User: My target is a deazaflavin-dependent oxidoreductase of the nitroreductase family, from an Actinomycetes bacterium, and my binder is a nanobody.

Target: MAFADFEQALSNANQVDLTTVGRVSGEENSRPVWFVQEGETVYLLPVGGSDSQWYKNIVKTPDIRLGARGGEYSARGTPVTDRAKVDEIVDRFRSKYGHRDVEAYYPKRDVAVEVPPPA

Starting design: QVQLVESGGGLVQAGGSLRLSCAASGSTSSIDFNGWYRQAPGKERELVAAIHLLEDFIYYADSVKGRFTISRDNAKNTVYLQMNSLKPEDTAVYYCAAMDRYSARLYWGQGTQVTVSS

How does the nanobody sit on the target?

Model: It has no reliable predicted pose, so its contacts cannot be assigned. Every structure, gain, loss and neutral effect here is a computational estimate rather than a measurement. Residues are numbered sequentially along each chain, not by an antibody scheme.

User: Is Phe33→Glu, in the binder's CDR1, predicted to improve on the start?

Model: Phe33 has no assignable partners. No, the change is a predicted step backward. The mutant also lacks a dependable pose, so contacts cannot explain the loss. The start remains the working design.

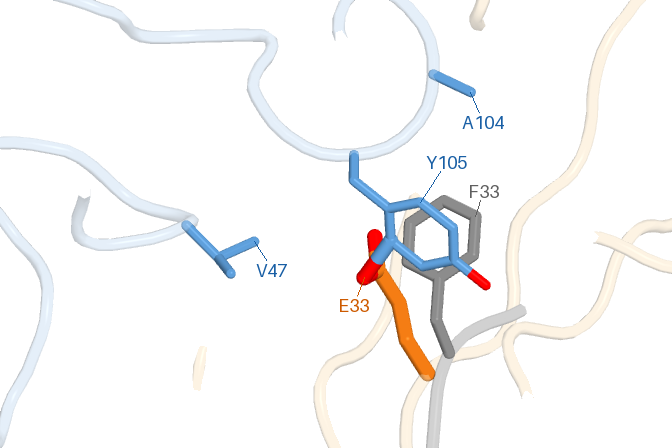
Phe33→Glu with target Val47, Ala104 and Tyr105; the old side chain is gray, the new one orange and target residues blue. Dashes in these pictures mark polar contacts in a single prediction; the description keeps to bonds found in a majority of the models.

User: Can Phe57→Ser, in CDR2, be regarded as beneficial?

Model: What Phe57 touches is likewise uncertain. No, serine is computed to be detrimental, and it is dropped. Losing hydrophobic surface may matter, but with the pose still unresolved that is a guess.

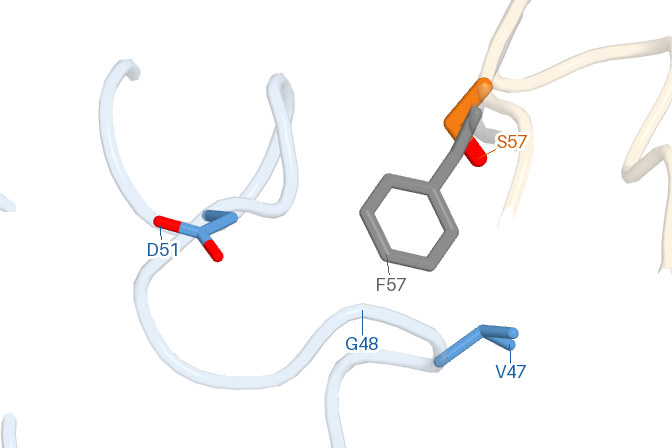
Phe57→Ser with target Val47, Gly48 and Asp51.

User: Is Ala104→His, in CDR3, harmful or helpful to the complex?

Model: The binder's Ala104 cannot be placed against the target either. The predicted effect is roughly neutral. The larger side chain brings no trustworthy pose, and alanine stays.

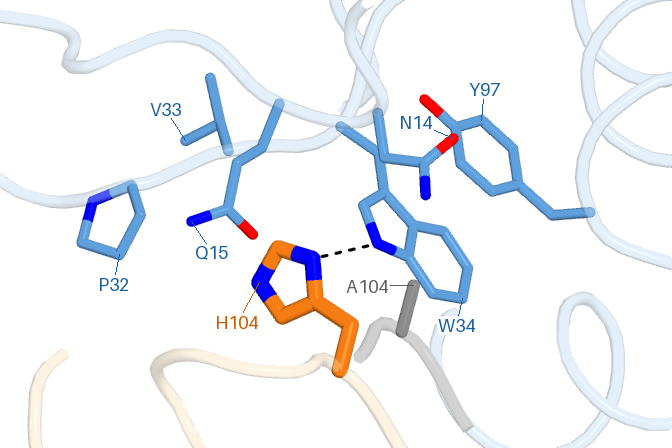
Binder Ala104→His with target residues including Asn14, Trp34 and Tyr97.

User: Is Tyr102→Ala, also in CDR3, deleterious to binding?

Model: Tyr102 has no established contacts. No, the change is predicted to be advantageous, and it enters the working design. A pose now emerges, with Ala102 just grazing target Gln15. Since alanine contributes so little contact, the bulky ring may have been obstructing the loop's approach.

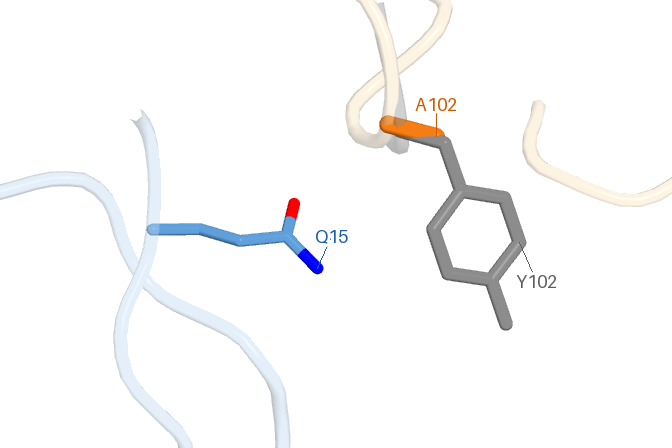
Tyr102→Ala with target Gln15.

User: Does Leu106→Ser, in CDR3, improve on that working design?

Model: Leu106 rests against target Asp101. Yes, this is a large predicted improvement, and it is carried forward. Ser106 hydrogen-bonds to Asp101, and a hydroxyl probably suits that carboxylate better than a hydrocarbon does.

The interface also shifts. Binder Arg101 gains a hydrogen bond to target Gln15 and another, through its backbone, to target Trp34. Binder Leu47 moves from target Pro107 to target Ala104, binder Tyr37 loses its hydrogen bond to that alanine's backbone, and binder Met99 leaves Trp34. The benefit may therefore extend beyond one bond.

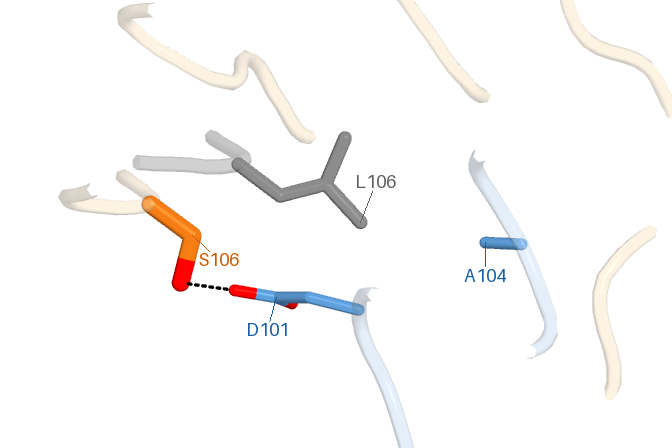
Leu106→Ser with target Asp101 and Ala104.

User: Is Ser106→Val beneficial for engaging the target?

Model: Ser106 supplies that hydrogen bond to target Asp101. No, valine is modelled as strongly detrimental, so serine stays. Valine lies against the aspartate but cannot bond to it. Both nonpolar residues fare much worse than serine here, suggesting that the carboxylate needs a polar partner.

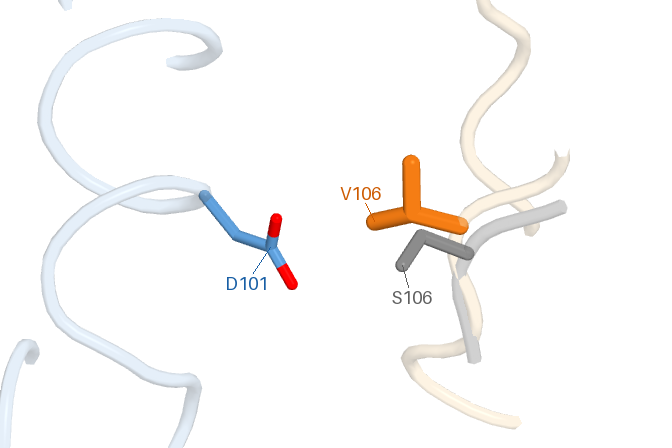
Ser106→Val with target Asp101.

User: Does Ser103→Asn, in CDR3, help or harm?

Model: Ser103 only brushes target Asn14. The change is predicted to be very harmful and is discarded. Asn103 finds no lasting contact, binder Glu55 loses its salt bridge to target Arg31, and binder Arg101 gives up target Gln15 to lie against target Trp34 and Tyr105. Binder Met99 picks up target Ala104. The damage seems indirect, perhaps through an altered loop shape.

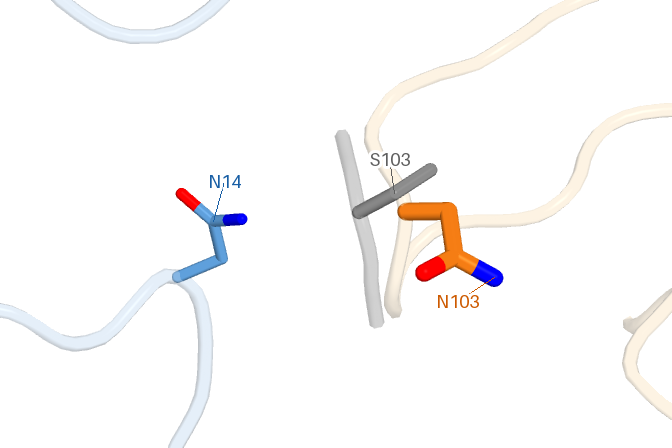
Ser103→Asn with target Asn14.

User: Is Ser103→Leu deleterious?

Model: The starting point is again serine's faint contact with target Asn14. No, leucine is predicted to be neutral, and serine is retained. Leu103 touches Asn14 just as lightly, while binder Arg101 adds packing against target Trp34. Size alone is therefore unlikely to explain the asparagine result.

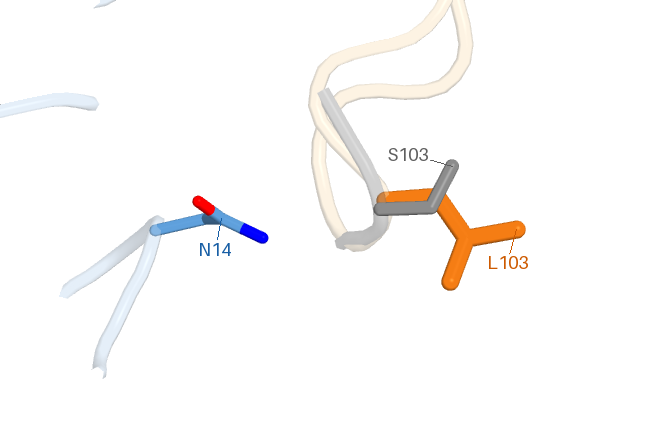
Ser103→Leu with target Asn14.

User: Is the binder's Ala104→Gly mutant an improvement?

Model: In the working design, this alanine nestles against target Asn14 and Tyr97. No, glycine is a computed step backward and is not kept. It only skims those two residues and target Trp34. Removing the methyl group probably costs packing and may also loosen CDR3.

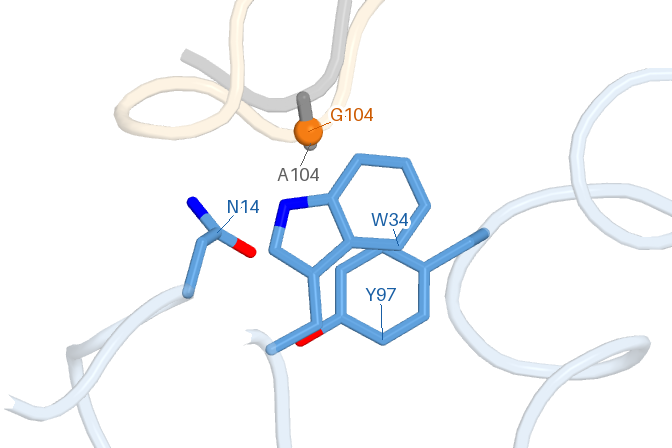
Binder Ala104→Gly with target Asn14, Trp34 and Tyr97.

User: Can Glu55→Phe, in CDR2, be considered beneficial?

Model: Glu55 forms a salt bridge with target Arg31, hydrogen-bonds to target Trp54 and leans on target Val47. No, the change is inconsequential in the predictions, and glutamate stays. Phe55 holds no steady contact, so the contacts alone do not explain the tie. Perhaps glutamate's polar bonds barely repay the cost of shedding its surrounding water.

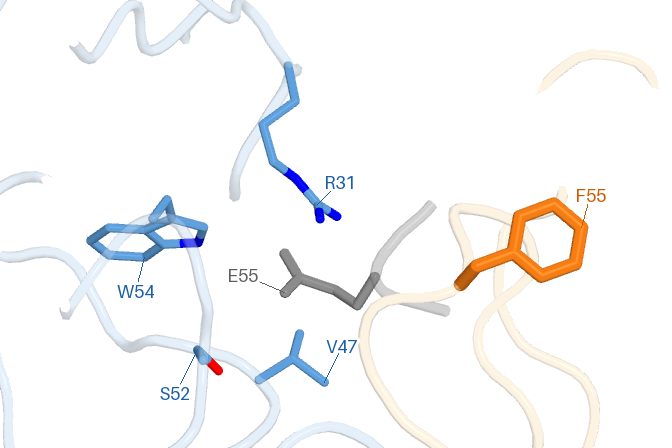
Glu55→Phe with target Arg31, Val47, Ser52 and Trp54.

User: Is Asp32→Tyr, in CDR1, harmful or helpful?

Model: Asp32 sits against target Tyr105 and hydrogen-bonds to it. The change is predicted to be very harmful and is rejected. The mutant no longer has a reliable pose. A compact carboxylate can accept a bond from a tyrosine hydroxyl, whereas a large ring probably cannot fit the same geometry.

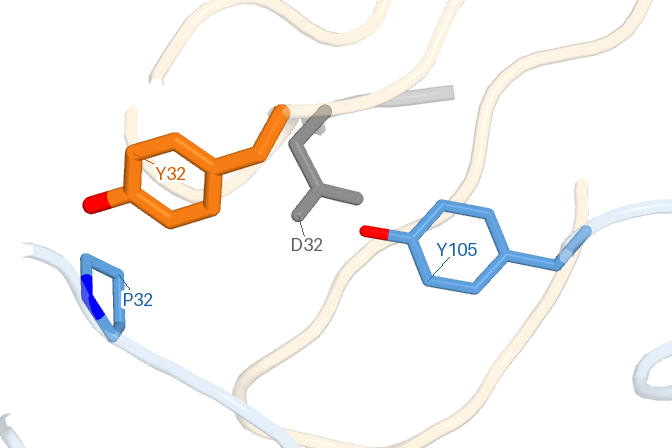
Asp32→Tyr with target Pro32 and Tyr105.

User: Is Glu55→Val deleterious to binding?

Model: Glu55 still engages target Arg31, Val47 and Trp54. No, the expected effect is neutral, and the working design is unchanged. Val55 keeps only the packing against Val47. With two different replacements tolerated, the salt bridge looks dispensable, which also makes its loss an unlikely sole cause of the Ser103→Asn result.

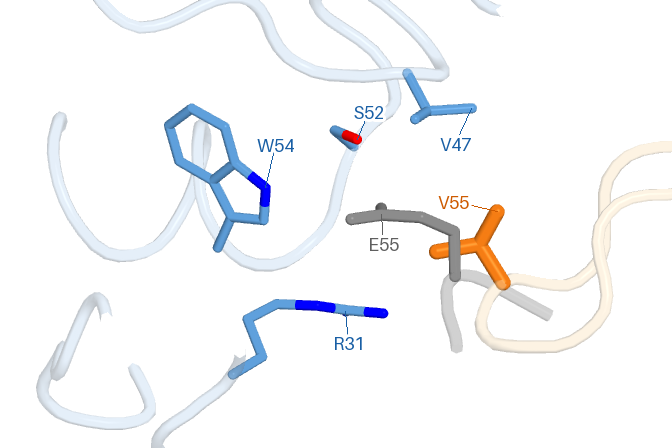
Glu55→Val with target Arg31, Val47, Ser52 and Trp54.

User: Would Arg101→Val, in CDR3, improve on the working design?

Model: Arg101 hydrogen-bonds to target Gln15, lies against it and target Pro32, and bonds through its backbone to target Trp34. No, the two are predicted to be roughly equal, so arginine stays.

Val101 preserves the backbone bond and packs against Pro32 and Trp34. The backbone of binder Ala102 now bonds to Gln15, while that of binder Leu54 loses its bond to target Arg31. Backbone bonding and new packing plausibly compensate for the missing arginine.

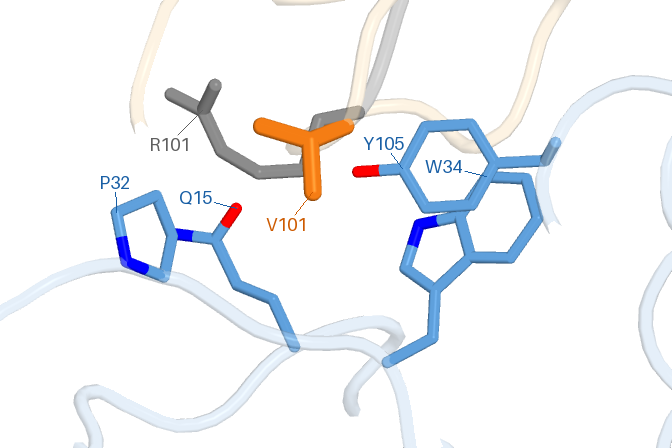
Arg101→Val with target Gln15, Pro32, Trp34 and Tyr105.

User: Is the binder's Ala104→Asp change beneficial?

Model: The alanine fits against target Asn14 and Tyr97. No, aspartate is computed to be severely detrimental and is dropped. No dependable pose remains, possibly because a charge is costly to bury in that spot. Histidine was neutral here, but in a design with no settled pose to lose.

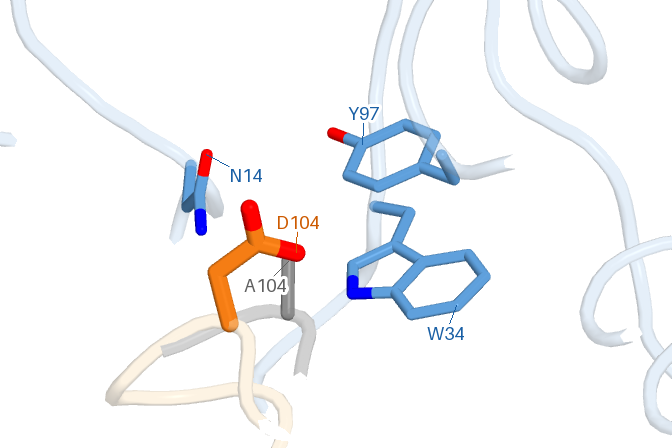
Binder Ala104→Asp with target Asn14, Trp34 and Tyr97.

User: Does Phe57→Val harm or help the complex?

Model: In the working design, Phe57 covers target Val47, Gly48 and Pro107. The change is predicted to be helpful and is adopted. Val57 touches only Val47, while binder Tyr37, in the framework, gains packing against target Arg100.

A smaller hydrophobic group may let the nanobody seat itself better. Serine's earlier loss hints that nonpolar character matters too, although that was in the starting design.

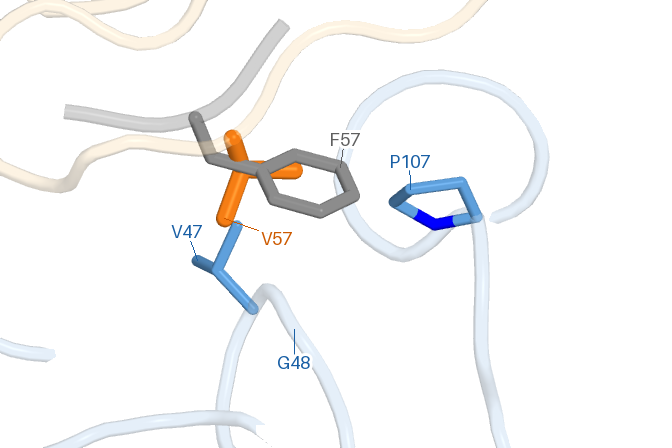
Phe57→Val with target Val47, Gly48 and Pro107.

User: Is Leu54→Met, in CDR2, deleterious?

Model: Leu54 rests on target Pro32, and its backbone hydrogen-bonds to target Arg31. No, the modelled effect is neutral, and leucine stays. Met54 makes only glancing contact with both, and binder Glu55 loses its hydrogen bond to target Trp54. This again suggests a forgiving part of the interface.

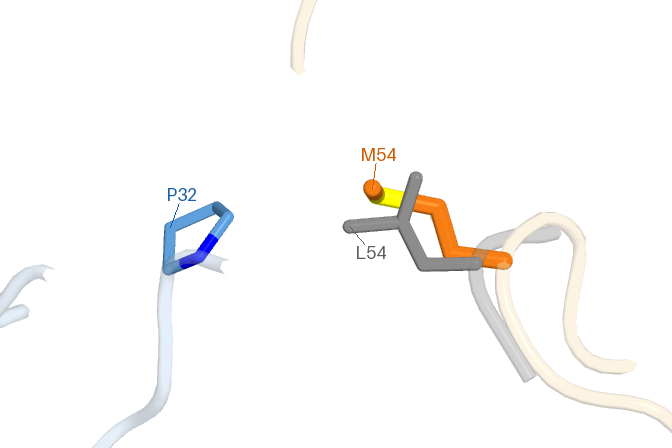
Leu54→Met with target Pro32.

User: Which design comes out best overall?

Model: The one carrying Phe57→Val + Tyr102→Ala + Leu106→Ser. It is predicted to be far better than the start and has a confidently modelled interface.

Final design: QVQLVESGGGLVQAGGSLRLSCAASGSTSSIDFNGWYRQAPGKERELVAAIHLLEDVIYYADSVKGRFTISRDNAKNTVYLQMNSLKPEDTAVYYCAAMDRASARSYWGQGTQVTVSS

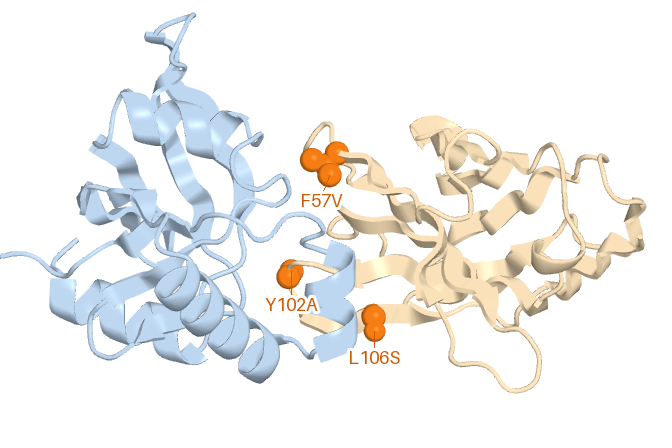
The final complex, with the target pale blue, the binder pale orange and side chains that differ from the start as orange spheres.

User: What does this target want from a binder?

Model: The predictions favor compact polar partners for two helical target residues: binder Ser106 for Asp101, and binder Asp32 for Tyr105. Serine's hydrogen bond appears when it is introduced but is not among the final model's contacts, so the preference is firmer than its explanation. Binder Phe33, His52 and Met99 also surround Tyr105, and the framework's Tyr37 and Trp108 lie against target Arg100.

In CDR3, they favor small side chains: alanine at 102, whose backbone bonds to target Asn14 in the final model, and alanine at 104, against target Asn14 and Tyr97. In CDR2, they favor a modest hydrophobic residue at 57, facing target Val47. Binder positions 54, 55 and 101 tolerate the replacements tried, so a visible contact is not necessarily an essential one.

On the binder, the predictions argue against nonpolar residues at 106, tyrosine at 32 or 102, glycine or aspartate at 104, and asparagine at 103. Glutamate at 33 and serine at 57 are also disfavored, though that evidence comes only from the starting design.